# Side-chain swaps in a nanobody against a MoaD/ThiS family protein

The target is a MoaD/ThiS family protein from the TACK group: MKEIKVRIYPDLKNVMVIEVNTLSVKEVLETLKDVLKLQGQYVIVKNGKILGDEEYISNHDEITLVPVIEGG

The starting nanobody, numbered sequentially rather than by an antibody scheme: QVQLVESGGGSVQAGGSLRLSCVASGDISSVDTMGWFRQAPGKEREGVAALNTDSGIKYYADSVKGRFTVSLDNAKNTVYLQMNSLKPEDTALYYCAADGKDSNFVYRAESVSYWGQGTQVTVSA

Modelled complex:
Amino acid sequence: MKEIKVRIYPDLKNVMVIEVNTLSVKEVLETLKDVLKLQGQYVIVKNGKILGDEEYISNHDEITLVPVIEGG
Amino acid sequence: QVQLVESGGGSVQAGGSLRLSCVASGDISSVDTMGWFRQAPGKEREGVAALNTDSGIKYYADSVKGRFTVSLDNAKNTVYLQMNSLKPEDTALYYCAADGKDSNFVYRAESVSYWGQGTQVTVSA
Repeated sequence: MKEIKVRIYPDLKNVMVIEVNTLSVKEVLETLKDVLKLQGQYVIVKNGKILGDEEYISNHDEITLVPVIEGG
Repeated sequence: QVQLVESGGGSVQAGGSLRLSCVASGDISSVDTMGWFRQAPGKEREGVAALNTDSGIKYYADSVKGRFTVSLDNAKNTVYLQMNSLKPEDTALYYCAADGKDSNFVYRAESVSYWGQGTQVTVSA
């Protein structure tokens, strides 16, 4: 079993631990958008850097979901 | 149109265990996520644990991971919170919570569609 710690911008004080089957950024984003019912586009930020879809998260990593603002 | 009834609260010593139960009734097919929040006196209500009913994916507050387990018995429409290695800081009123498919964010109290009445958990040193 794999798990990650997740915050959702702008609520950075609340950290949830989510059990996941994969550590692929693309698949984690898809999973979190579905189960957390996030509308719109999000990126994963780790240590102040946006992670690309082809990257991987490590087990027990802490990440932040940050919405991408469209139209701008 | 979903009713949630909690049970299983009580008093225990630090290091002890309790199991909370929450029976859901009504339009349960509209429920996407079930879980538990807690509120200590003078604090904001905070998420403890939840699970998505379709995928089975579970979420935990960082402070309870490894000690608490959320689970669902679909046949009984009952969500459980197994609380092990209890600490005095776990003392709170525990609420069962359910969220519909039209909610934006399941882990925040503001997004919760249905609340139970709460069951008290008291952990003495």

All structures here, and the effect of every swap, come from computational prediction rather than measurement.

## Round 1: K58D, D99H, Y107T

These swaps are predicted to weaken binding greatly. In the starting nanobody, CDR2's K58 makes a backbone hydrogen bond with target E19, while in CDR3, D99 forms a salt bridge with target K37 and Y107 rests on target M16. The variant has no reliable pose. It may suffer from placing an acid near E19, losing a charge partner for K37 or shrinking the cover over M16.

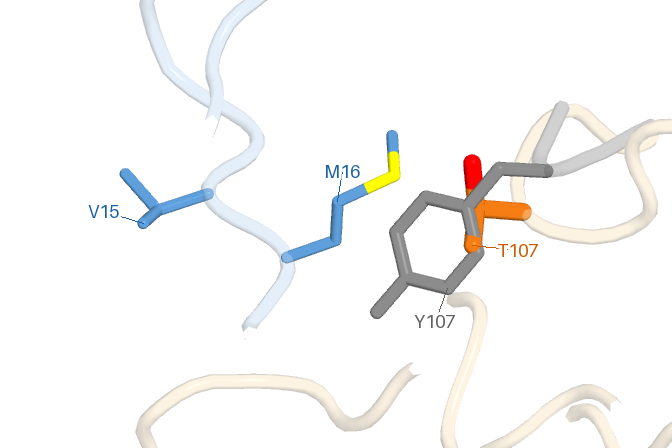
Y107T near target V15 and M16, overlaid on the earlier pose, with the old side chain gray, the new one orange and target residues blue. Throughout, dashed lines are the polar contacts of just the one model drawn; some don't hold up in repeat predictions, and the text doesn't count them.

## Round 2: N52Y, Y59G, D99S

With these swaps in place, the modelled nanobody binds far worse and cannot be placed with confidence. In CDR2, N52 only grazes target V35, but Y59 lies across target I18, V35 and L36. Glycine would leave that hydrophobic patch uncovered, and S99 has no charge to offer target K37.

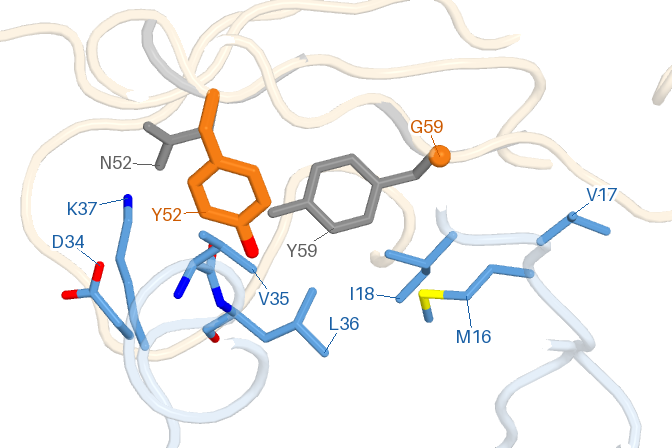
Y59G and N52Y, overlaid on the earlier pose, near target I18, V35 and L36.

## Round 3: D32E, G100I

One would expect this variant to bind more weakly than the working design, and its pose is uncertain. Both original residues hold target K37, CDR1's D32 through a salt bridge and CDR3's G100 through a backbone hydrogen bond. Glutamate keeps the charge but reaches farther, and branched isoleucine restricts the backbone, so either could disturb the fit.

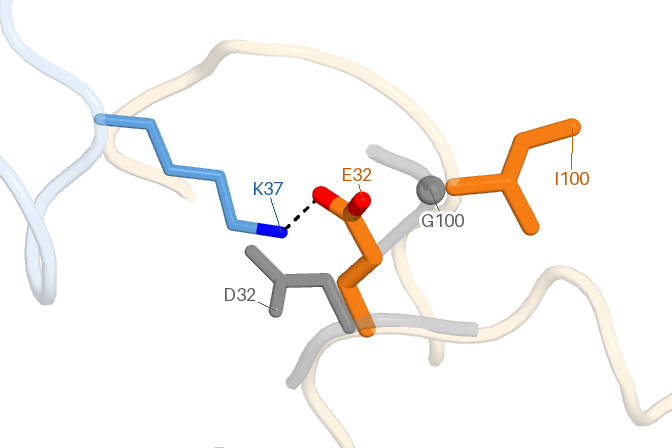
D32E and G100I beside target K37.

## Round 4: D32Y, V106R

This pair lowers predicted affinity and leaves no dependable pose. Tyrosine cannot reproduce D32's salt bridge with target K37. In CDR3, V106 only brushes target L36, and arginine would bring a positive charge close to both that leucine and the neighbouring lysine.

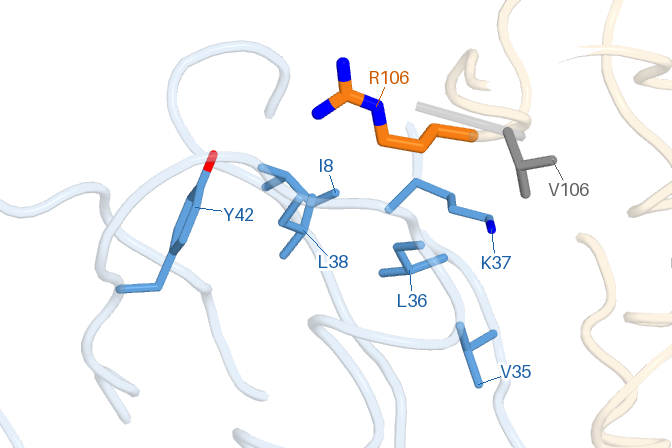
V106R near target V35, L36 and K37.

## Round 5: S55A, Y59S

With both CDR2 swaps, the nanobody is predicted to bind worse, again without a settled pose. S55 hardly reaches target V35, so Y59S is the stronger suspect: a small polar side chain cannot cover target I18, V35 and L36.

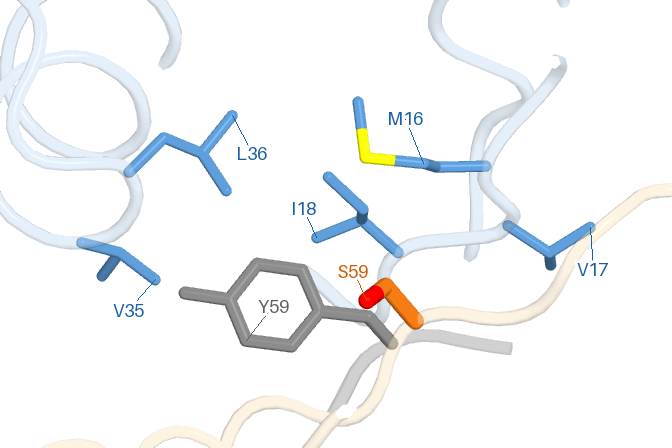
Y59S facing target I18, V35 and L36.

## Round 6: S55I, Y59L

One would expect much weaker binding from this variant, whose placement is also unresolved. Isoleucine adds bulk where S55 skims target V35, and leucine keeps position 59 hydrophobic but lacks tyrosine's broad, flat ring. The starting sequence remains the working design.

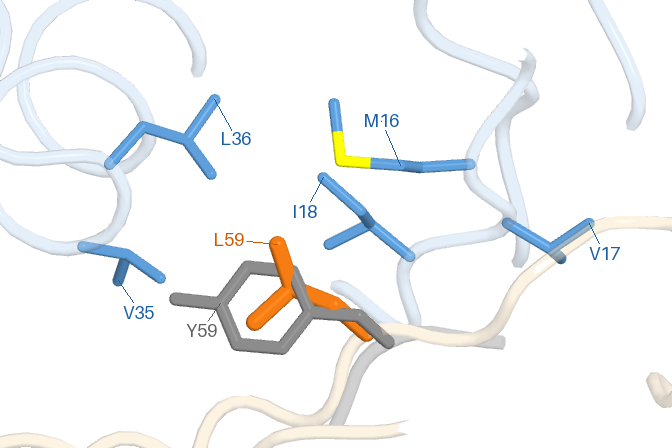
Y59L facing target I18, V35 and L36.

## Round 7: N104G, F105N, Y107W

These CDR3 swaps improve predicted binding and are carried forward. Where N104 only brushed target L36 and K37, G104 makes a backbone hydrogen bond to K37. N105 gives up phenylalanine's contacts with target I8 and M16 and settles against L36. W107 still covers M16 and adds a hydrogen bond to target N14, while the nanobody's I57 now reaches target I18. Glycine's flexibility and tryptophan's larger surface may both help, but their effects cannot be separated.

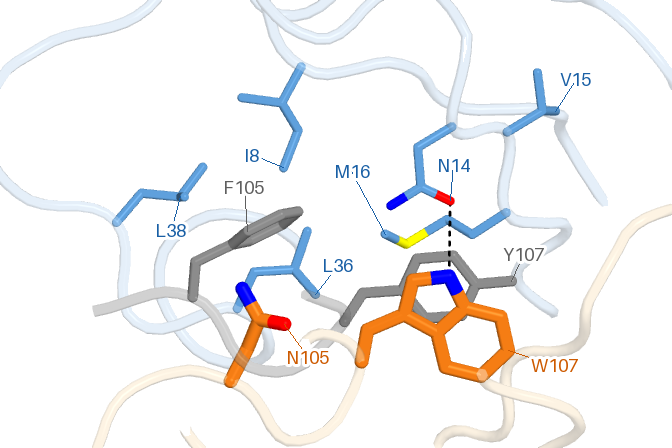
Y107W and F105N near target I8, N14, M16 and L36.

## Round 8: S55R, N105Y

With these swaps, the nanobody is computed to bind better, and both join the working design. S55 scarcely met target V35, whereas the long, positive R55 lies against D34 on the target's helix and forms a salt bridge with it. Y105 keeps the contact with target L36 and extends to I8. Elsewhere, the nanobody's N52 closes onto target V35 and I57 leaves target I18.

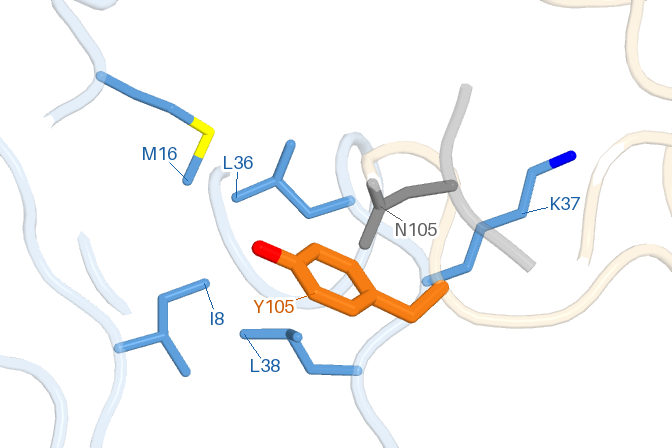
N105Y near target I8 and L36.

## Round 9: T33D, S103Y

One would expect this variant to bind more weakly than the working design. CDR1's T33 only grazes target K37, and D33 gains no salt bridge there. In CDR3, Y103 loses serine's hydrogen bond to K37. The disruption spreads: G100 also releases K37, and Y59 lifts off target V35 and L36.

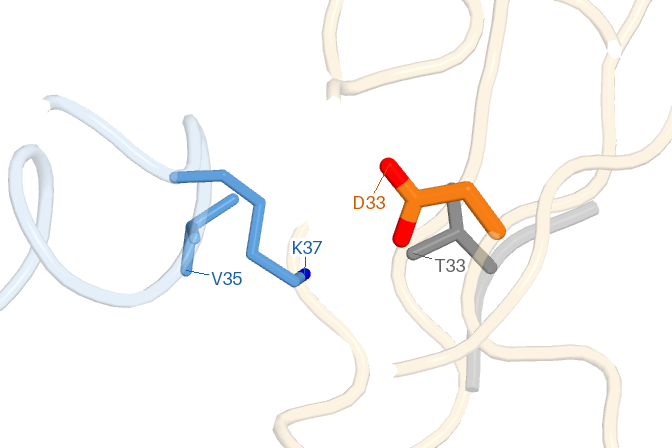
T33D near target V35 and K37.

## Round 10: D32S, G56P, G104S

This trio is predicted to weaken binding sharply, and no trustworthy pose emerges. S32 cannot form a salt bridge with target K37. CDR2's G56 has no lasting target contact, and G104 by now only skims target L36 and K37, but replacing either glycine could forbid a backbone shape its loop needs.

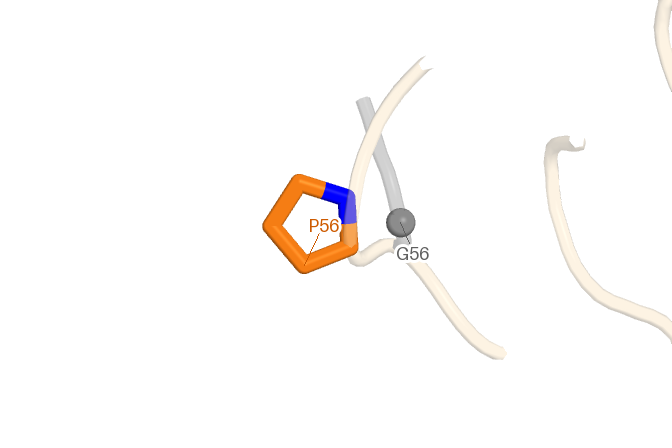
G56P, overlaid on the earlier pose, with no target residue close enough to draw.

## Round 11: V106P

With proline at CDR3 position 106, the modelled nanobody binds better, and the swap is kept. In the working design, V106 has come to lie against target L36 and K37 and makes a backbone hydrogen bond with L36. P106 loses that bond but keeps both packing contacts. Because this swap comes alone, the gain belongs to it, perhaps because the ring holds the loop in a shape that fits.

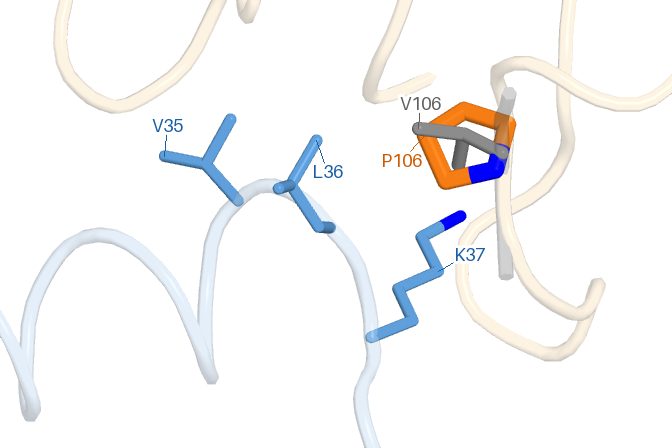
V106P against target L36 and K37.

## Round 12: Y59L, W107Y

One would expect these swaps to loosen binding. L59 still touches target I18 and V35 but no longer reaches L36, which suggests leucine is too small for the patch. Y107 rests on target M16 as W107 did, though with a smaller ring.

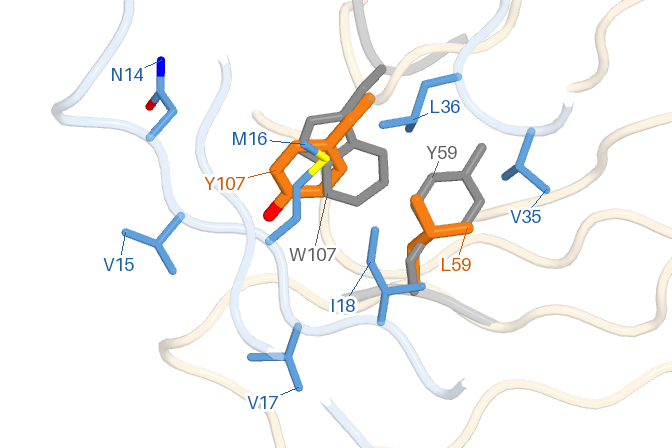
Y59L and W107Y near target M16, I18, V35 and L36.

## Round 13: D32W, P106D

This pair greatly reduces predicted affinity and leaves the pose undetermined. W32 removes the salt bridge with target K37. D106 replaces the rigid ring lying on target L36 and K37 with a charged group that probably suits the leucine poorly.

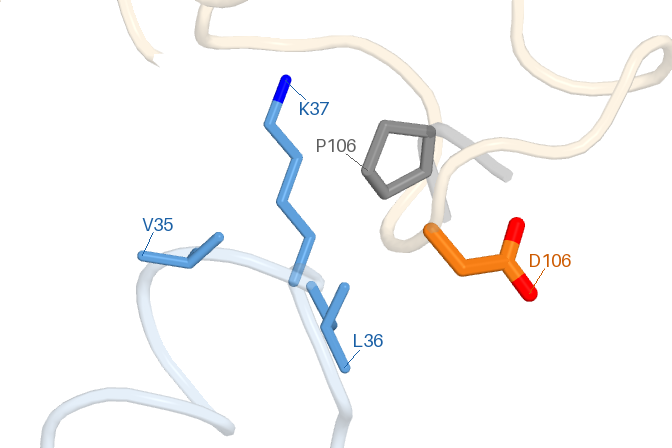
P106D, overlaid on the earlier pose, near target L36 and K37.

## Round 14: Y59W, Y105V, P106G

With these swaps, the nanobody is expected to bind far worse. W59 retains tyrosine's contacts and adds target M16, but the nanobody's W107 loses its hold on that residue. V105 exchanges target I8 and L36 for L38. G106 regains the backbone hydrogen bond with L36 but gives up the packing against L36 and K37, again suggesting that a snug side chain matters more here than that bond.

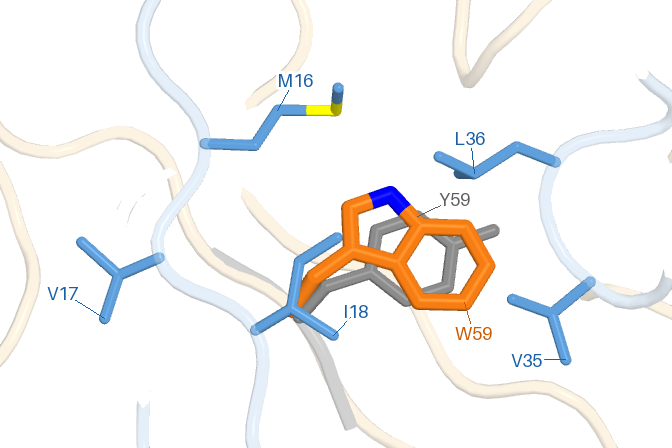
Y59W near target M16, I18, V35 and L36.

## Round 15: D99E, G104E

One would expect this variant to bind much more weakly. D99 now only brushes target K37, and the longer E99 restores a salt bridge. However, E104 merely grazes target K37 and Q39, and neighbouring Y105 comes away from target I8 and L36. Replacing the glycine may reshape CDR3 at a cost the salt bridge cannot repay.

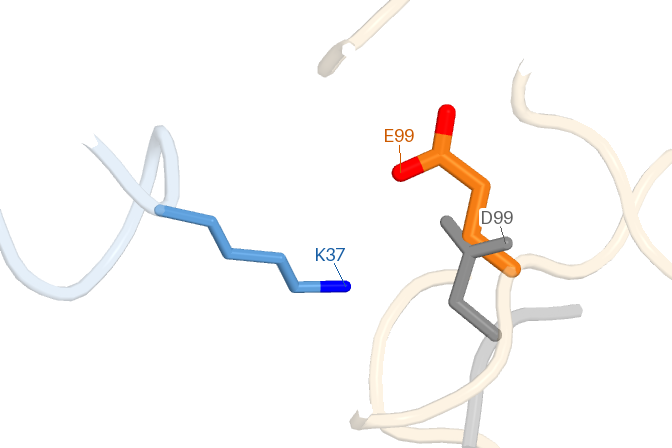
D99E beside target K37.

## Round 16: D32P, S103K

These swaps are predicted to weaken binding substantially. Target K37 loses both its salt bridge with D32 and its hydrogen bond with S103. P32 makes no lasting contact, and K103 brings a like charge near K37 while only skimming it and L36. The nanobody's R55 gains contact with target V35, but Y105 leaves L36.

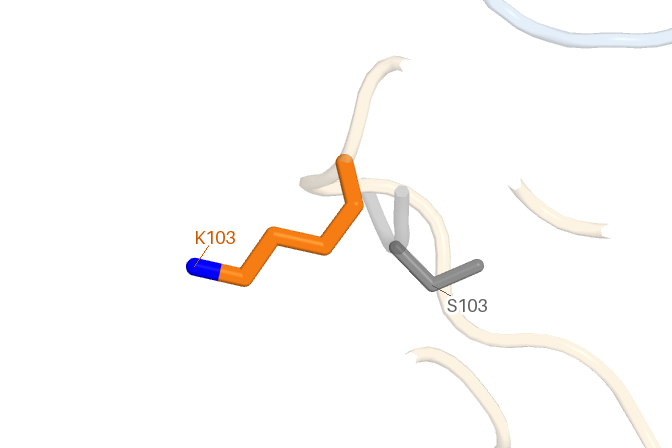
S103K, with the old binder overlaid on the new pose and no target residue close enough to draw.

## Round 17: G100Q, Y105N

With these CDR3 swaps, the nanobody is predicted to bind better, and both are kept. Q100 preserves glycine's backbone hydrogen bond to target K37. N105 stays against target L36 but lets go of I8. The nanobody's I57 regains target I18, and S103 loses its bond to K37. These contacts do not clearly explain the gain. Position 105 has now changed in both directions within improved variants, so neither tyrosine nor asparagine is established as better.

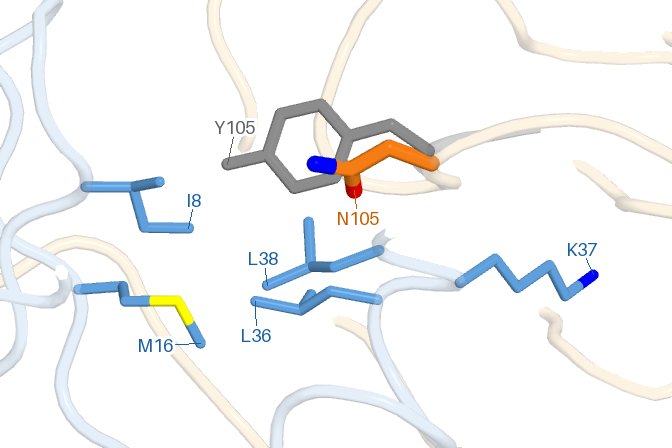
Y105N near target I8 and L36.

## The resulting design

The round 17 design is the best overall, with a confidently modelled interface and far better predicted binding than the start. It carries S55R, G100Q, N104G, F105N, V106P and Y107W.

Its sequence: QVQLVESGGGSVQAGGSLRLSCVASGDISSVDTMGWFRQAPGKEREGVAALNTDRGIKYYADSVKGRFTVSLDNAKNTVYLQMNSLKPEDTALYYCAADQKDSGNPWRAESVSYWGQGTQVTVSA

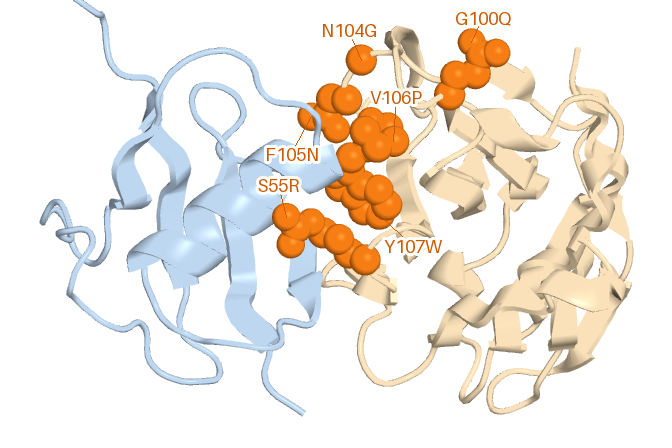
The final complex, with the target pale blue, the nanobody pale orange and side chains that differ from the start as orange spheres.

## What this target wants from a binder

The predictions favor covering the target's hydrophobic patch of M16, I18, V35 and L36 with nanobody Y59, supported by I57, a large aromatic at 107 and proline at 106. Only the proline was tested alone, so the other preferences are inferences.

Around that patch, the predictions favor complementary charges: nanobody D32 for target K37, and R55 for target D34. Q100 holds K37 through a backbone hydrogen bond. Along the target's strands, nanobody K58 and framework Y60 pair backbone to backbone with E19 and V17. Framework D62 forms a salt bridge with target K5, and K65 with target E3 and E19, although these framework positions were never varied.

Position 105 accepts asparagine or tyrosine against target L36, and glycine appears to suit 104. The predictions argue against replacing D32 or Y59, even with similar residues, since every variant that did so fared worse. They also discourage large side chains at 103, charge at 104 or 106, and gaining a salt bridge or hydrogen bond at the expense of packing against target L36.